The target is an MJ0042 family finger-like domain-containing protein from Variovorax, possibly just one domain of it. The binder is a nanobody, numbered sequentially along its chain rather than by an antibody scheme.

Target sequence: MALEKMLEVLRERLDVEKARDSQKAVWQAFWNEAQKESGKPIPCPFCFVHTNQVNRIIPLPNEGKVARGRCEVCRNEYRWPDADA

Starting nanobody: QVQLQESGGGLVQAGGSLRLSCAASGSISDIPNTGWYRQAPGKEREFVAAIFRTGGTIYADSVKGRFTISRDNAKNTVYLQMNSLKPEDTAVYYCAVDGPRPPSAEYWGQGTQVTVSS

Co-folded model of the target and the binder:
Amino acid sequence: MALEKMLEVLRERLDVEKARDSQKAVWQAFWNEAQKESGKPIPCPFCFVHTNQVNRIIPLPNEGKVARGRCEVCRNEYRWPDADA
Amino acid sequence: QVQLQESGGGLVQAGGSLRLSCAASGSISDIPNTGWYRQAPGKEREFVAAIFRTGGTIYADSVKGRFTISRDNAKNTVYLQMNSLKPEDTAVYYCAVDGPRPPSAEYWGQGTQVTVSS
């Protein structure tokens, strides 16, 4: 549930940033790997689209029932519902 | 401007191997991100593998463990080593480079046919 919401928010950001289909496919491969292996980065969509770099989203403490993450480089924040918080 | 030339495709029996090459032209000071994609008849083009300027790699699940992407910086060339080939790997394989910064043009090669017979 929470991971599904996170994925939705990050994919929407790729669309907002006008990612090409090839960029979305590569980004999705990183997401898929991160679900299988701990320590694999989930790339910041903004950096991925605009700099071609894989910059890790770092989790932040929740604000109530809202999960948060921040790109370690550009510092954009991403927020998604987390009912388990 | 970036020009890409794929080579190394061909006909191979299942279980065999092929090595594809993607040579980039020009005076590019940095090798951009390079990806391999494929399109089988009647299917959408799909992602295969990519290698980043930093050396990081990523693979589609369907090829992980069988395909290896690598780069020779001196030759400005990216390779796709394809082992344990299966008939479902049959496709036209394209390399593409993504520029260091949008909206830089995404450049595609003309493609190379890979045919894996059973």

The site is largely helical. It includes a hydrophobic patch (V26, A29, F30, F48, V54), a polar stretch from R20 to Q23, the segment from H50 to N52, and a charged flank around E33 and K36. All structures and changes in binding described here are computed, not measured. Each step edits the template, meaning the best design so far, and is judged against it.

## Step 1: CDR2 and CDR3

Y59R+D98S+G99A+E106Y seems, by prediction, to diminish affinity. In the template, the binder's D98 and E106 both form salt bridges with the target's R20, while Y59 and G99 only graze the target. The variant has no reliable pose, but removing both acids plausibly leaves R20 without a partner. The template stays.

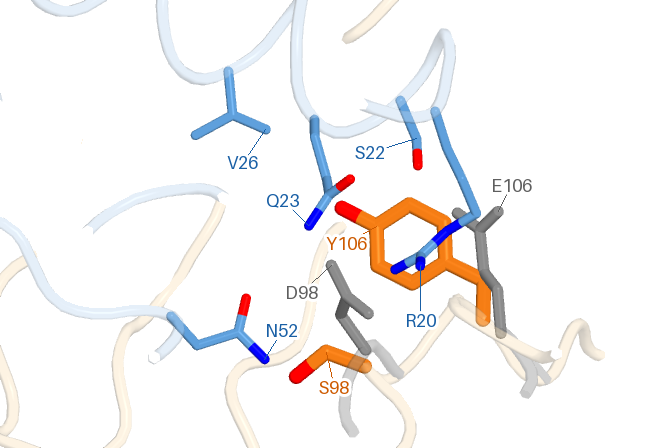
E106Y and D98S are laid onto the template's pose near target R20, S22 and N52, with old side chains gray, new ones orange and target residues blue. Each close-up shows one of several predicted models, with close polar atoms joined by dashes; the text follows the consensus of the predictions, so the two can differ.

## Step 2: All three loops

Put simply, N33F+I58R+D98E makes the binder stick less tightly in the model, and is dropped. The binder's N33 had hydrogen-bonded to target N52, and I58 had rested on A29, F30 and E33. No dependable pose shows what replaces these contacts. Glutamate keeps the charge at 98 but has a longer reach, which may fit poorly.

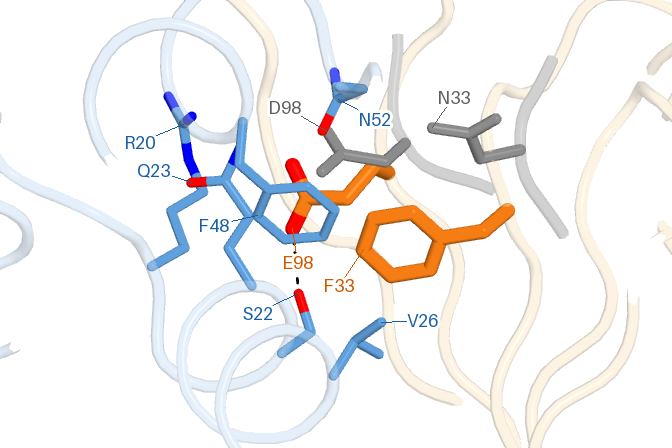
D98E and N33F are shown with target R20, V26, F48 and N52.

## Step 3: Small residues in CDR3

Here D98S+G99S+S104G lowers predicted binding, with no trustworthy pose, so the template stands. The binder's G99 and S104 hardly meet the target. That makes D98 the main suspect, since serine cannot replace its salt bridge to R20, although glycine edits can also change a loop's shape.

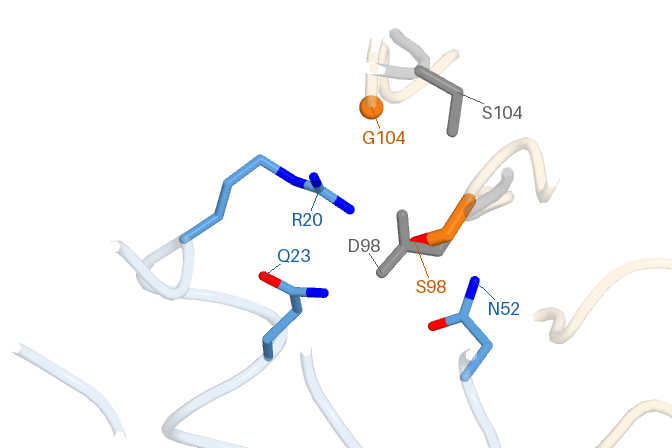
D98S and S104G are laid onto the template's pose beside target R20, Q23 and N52.

## Step 4: Positions 52, 98 and 106

F52M+D98R+E106F renders the binder less sticky in the prediction, and is set aside. The binder's F52 had covered target V26, F30, F48 and V54. The new pose is uncertain, but both acids facing R20 are gone, and an arginine at 98 would be expected to repel it.

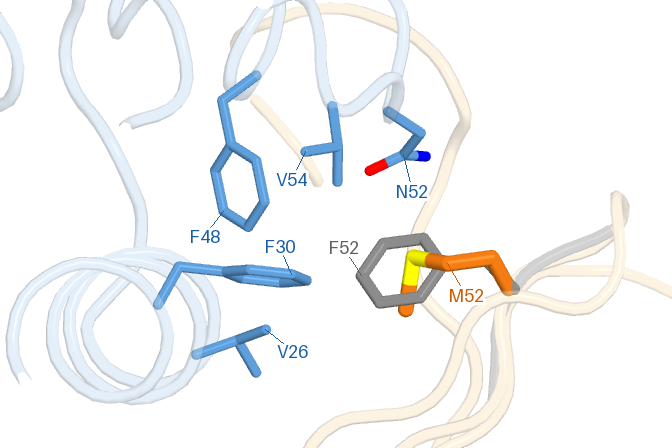
F52M is laid onto the template's pose among target V26, F30, F48 and V54.

## Step 5: CDR1

P32G+N33L seems to enhance predicted affinity greatly, and becomes the template. Where N33 offered a hydrogen bond to target N52, leucine lies against Q23, V26 and N52, probably a better match for the edge of a hydrophobic patch. G32 only brushes N52, but losing the proline may let the loop settle, so credit belongs to the pair. Elsewhere, the binder's Y37 gains a hydrogen bond to the S22 backbone, and its P100 meets T51 and N52.

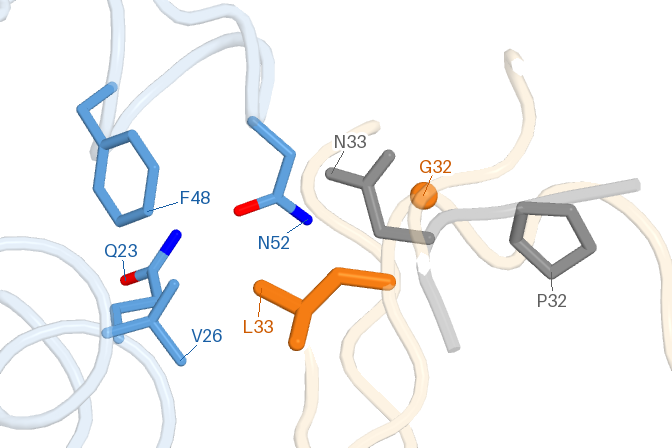
N33L and P32G are shown with target Q23, V26, F48 and N52.

## Step 6: Positions 52, 58, 98 and 104

Put simply, F52A+I58T+D98N+S104L is predicted to make the binder stick far less tightly, and is dropped. In the template, D98 pairs with target R20 and hydrogen-bonds to S22, Q23 and N52, while S104 also bonds to R20. Asparagine lacks the charge, leucine lacks the hydroxyl, and A52 and T58 offer the patch less nonpolar surface. Without a credible pose, these costs cannot be separated.

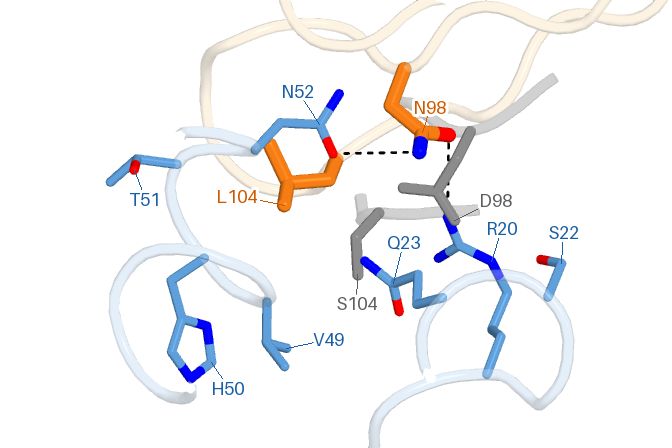
D98N and S104L are shown with target R20, S22, Q23 and N52.

## Step 7: Positions 52, 57, 100 and 106

Here F52L+T57I+P100Q+E106D raises computed binding, and all the edits carry forward. L52 touches less than phenylalanine did, keeping target F30 and F48, but the binder's L33 now reaches F48 too. I57 just grazes F30. Q100 adds a hydrogen bond to the T51 backbone, which proline's side chain cannot make. The shorter D106 keeps its bonds to S22 and bonds to the backbone of D21, whose charge lay uncomfortably near E106. Any of these may help, despite D98 losing its backbone bond to N52.

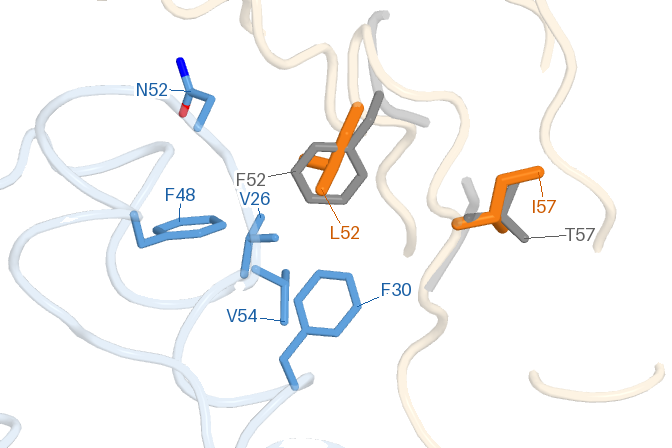
F52L and T57I are shown with target V26, F30, F48 and V54.

## Step 8: Position 58 and the middle of CDR3

I58L+D98E+G99N+Q100E renders the binder far less sticky by prediction, with no convincing pose, and is discarded. The edits look mild, yet they disturb I58's packing on the target helix, D98's bonds to R20, Q23 and N52, and Q100's bond to T51. As in step 2, keeping an acid at 98 does not protect the design, so geometry may matter alongside charge.

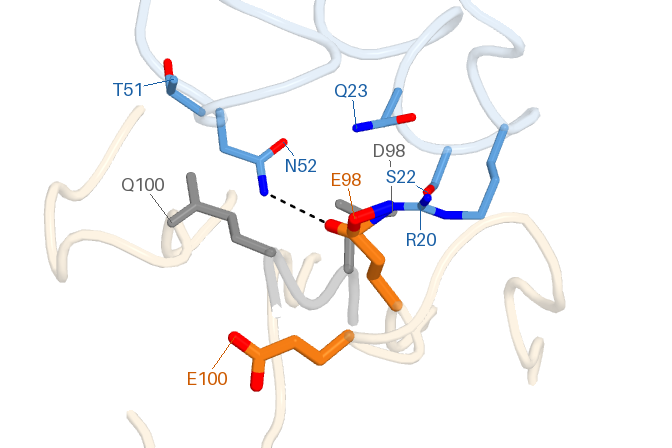
D98E and Q100E are shown with target R20, Q23, T51 and N52.

## Step 9: Positions 56, 58 and 101

G56R+I58V+R101G seems to enhance affinity in the model, and becomes the template. G56 made no lasting contact, whereas arginine lies against target F30 and forms a salt bridge with E33, albeit near the positive K40. V58 keeps A29 and F30 but lets go of E33. The binder's K64 switches from E33 to E37, and its D61 no longer sits near E33's like charge. Better charge pairing is a plausible explanation, since position 101 has no steady contact before or after.

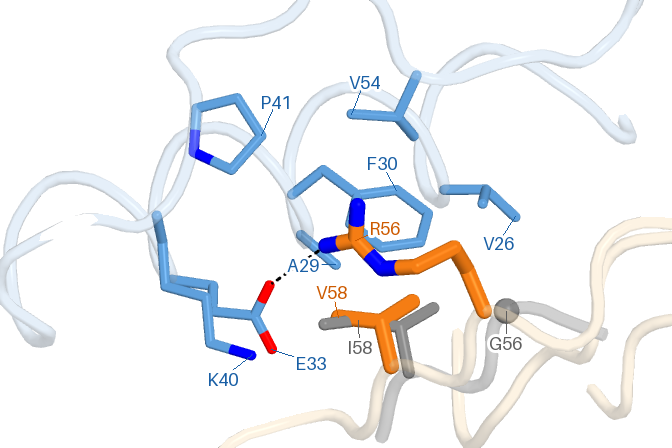
I58V and G56R are shown with target A29, F30, E33 and K40.

## Step 10: Positions 58 and 98

Put simply, V58D+D98F is expected to make the binder stick far less tightly, and is not kept. No reliable pose emerges, but both edits look chemically mismatched. A charge replaces the valine against target A29 and F30, and a nonpolar ring replaces the aspartate bonded to R20, S22 and N52.

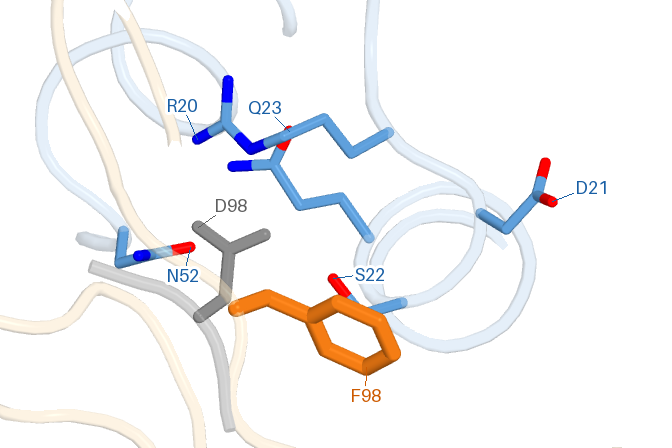
D98F is laid onto the template's pose near target R20, S22, Q23 and N52.

## Step 11: Aromatic side chains

Here L33Y+L52F+D98Y+A105S sharply lowers predicted binding, and the template stays. F52 adds contact with target V26 and V54, Y33 gives up Q23, and position 105 still only skims R20. Y98 retains a hydrogen bond to S22 but loses R20 and N52. The binder's D106 takes up a salt bridge with R20, while its R45 loses one with D21. Extra aromatic surface apparently does not make up for the disturbed polar network.

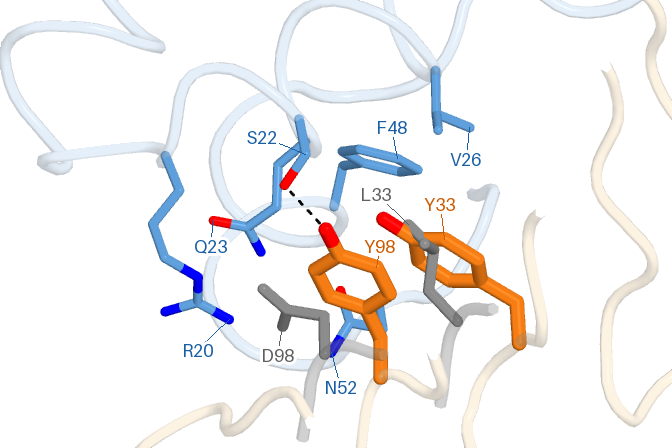
L33Y and D98Y are shown with target R20, S22, Q23, V26 and N52.

## Step 12: Position 52 and the end of CDR3

L52F+S104A+A105D+D106N renders the binder much less sticky in the calculation, and is dropped even though D98 is unedited. F52 spreads across the patch, but the binder's L33 loses target Q23, V26 and F48, suggesting that the two compete for space. N106 lacks the aspartate's hydrogen bonds to S22. A104 gains a backbone bond to R20, and D105 scarcely reaches that residue despite their opposite charges.

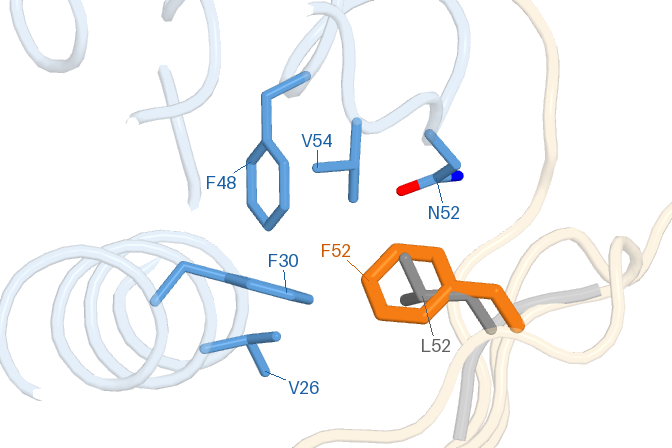
L52F is shown with target V26, F30, F48, N52 and V54.

## Step 13: Positions 98, 104 and 106

D98G+S104T+D106A seems to diminish predicted affinity greatly, so the template is unchanged. The binder's S104 had little contact to lose, but glycine and alanine remove both carboxylates that hold the target's R20 and S22. That is the likeliest cause, though no firm pose confirms it.

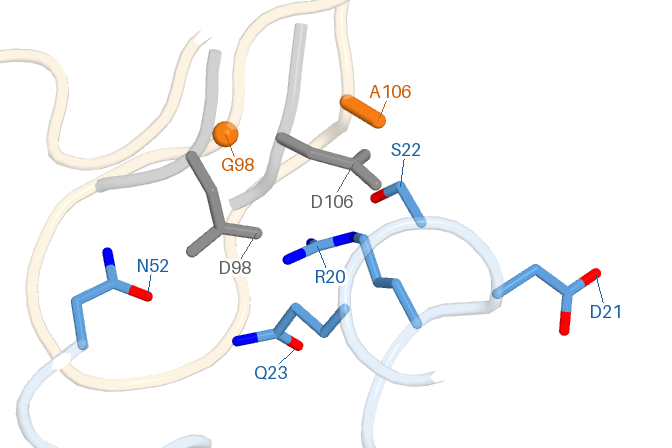
D98G and D106A are shown with target R20, S22, Q23 and N52.

## Step 14: Positions 32, 56, 58 and 104

Put simply, G32P+R56Q+V58I+S104I makes the modelled binder stick less tightly, and is not carried forward. P32 gains packing against target N52, I58 against E33 and I104 against R20. However, Q56 loses the salt bridge to E33, the binder's K64 swings back there from E37, and its D61 again sits near E33. This undoing of step 9's charge pairing may explain the loss, along with the broken R45 bridge to D21 and D98 bond to S22.

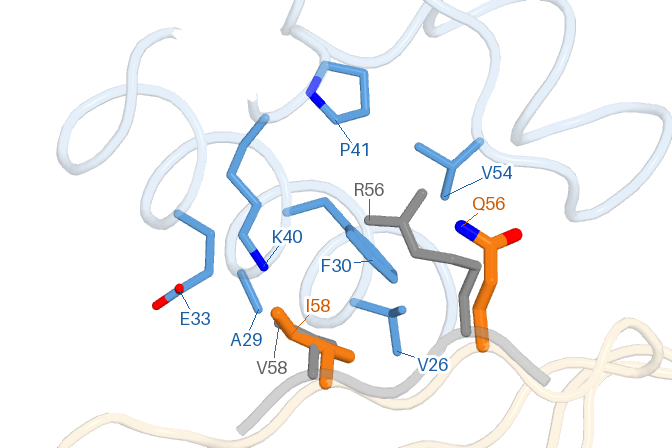
V58I and R56Q are shown with target A29, F30, E33 and V54.

## Step 15: Positions 56 and 98

Here R56Y+D98G lowers computed binding steeply, and is discarded. Y56 rests on target F30 and V54 but cannot form a salt bridge with E33. G98 gives up the aspartate's network, and the binder's L33 comes away from V26, F48 and N52. New hydrogen bonds from its G99 and S104 to R20 appear to be a poor substitute.

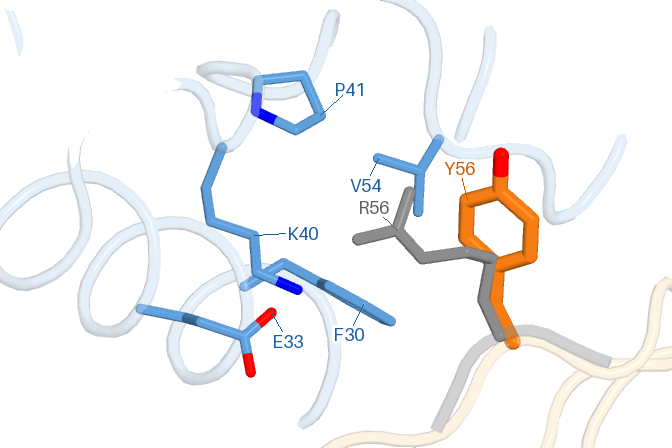
R56Y is shown with target F30, E33, K40 and V54.

## Step 16: Positions 33, 52, 58 and 98

L33F+L52D+V58A+D98T renders the binder far less sticky in the prediction, and is dropped. F33 covers much of the patch and A58 keeps target A29 and F30, but D52 loses F30 and F48 and puts a charge beside V54. T98 merely rests against N52. The binder's framework residues Y37, R45 and F47 lose contacts too, hinting at a wider shift in the interface.

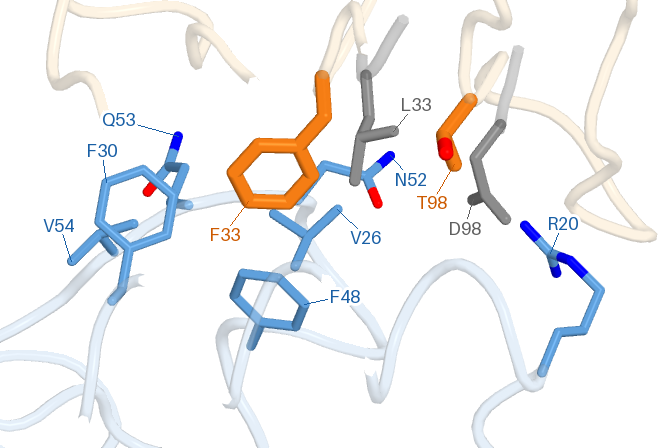
L33F and D98T are shown with target R20, V26, F30, F48 and N52.

## What this target wants

The best design is the template from step 9, carrying P32G+N33L+F52L+G56R+T57I+I58V+P100Q+R101G+E106D. It has a confidently modelled interface and is predicted to bind far better than the start.

Final nanobody: QVQLQESGGGLVQAGGSLRLSCAASGSISDIGLTGWYRQAPGKEREFVAAILRTGRIVYADSVKGRFTISRDNAKNTVYLQMNSLKPEDTAVYYCAVDGQGPPSADYWGQGTQVTVSS

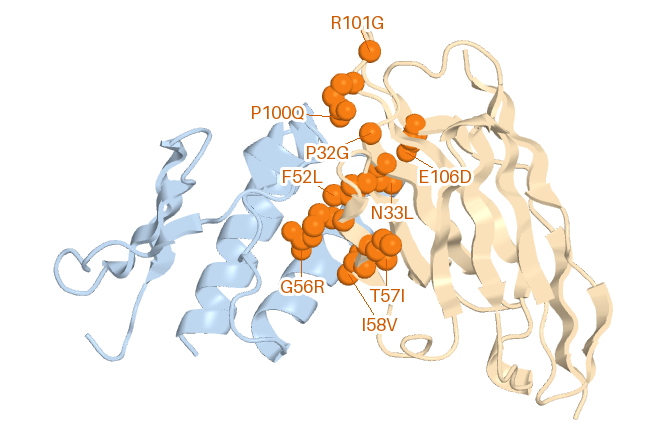
The whole final complex is shown with the target pale blue, the binder pale orange and side chains that differ from the start as orange spheres.

Because edits always came in groups, preferences at single positions are inferences. Over the target's V26, A29, F30 and F48, the predictions favor moderate aliphatic side chains: leucines at binder positions 33 and 52 and valine at 58, supported by the framework's F47. The leucine at 33 arrived with glycine at 32 in the largest predicted gain.

Along the target's R20 to Q23, they favor short acids at binder positions 98 and 106. D98 links R20, S22 and N52, and every variant replacing it fares worse. D106 hydrogen-bonds to S22, while the framework's Y37, R45 and W108 hold S22 and D21, and Q100 lies against H50 and T51. On the charged flank, the favored pairs are binder R56 with target E33, D61 with K36, and K64 with E37.

The predictions argue against replacing D98, even with glutamate or asparagine, removing the acid at 106, putting charges at 52 or 58, and crowding L33 with an aromatic neighbor. Broader contact from one side chain seems to help little when it costs the packing and polar bonds around it.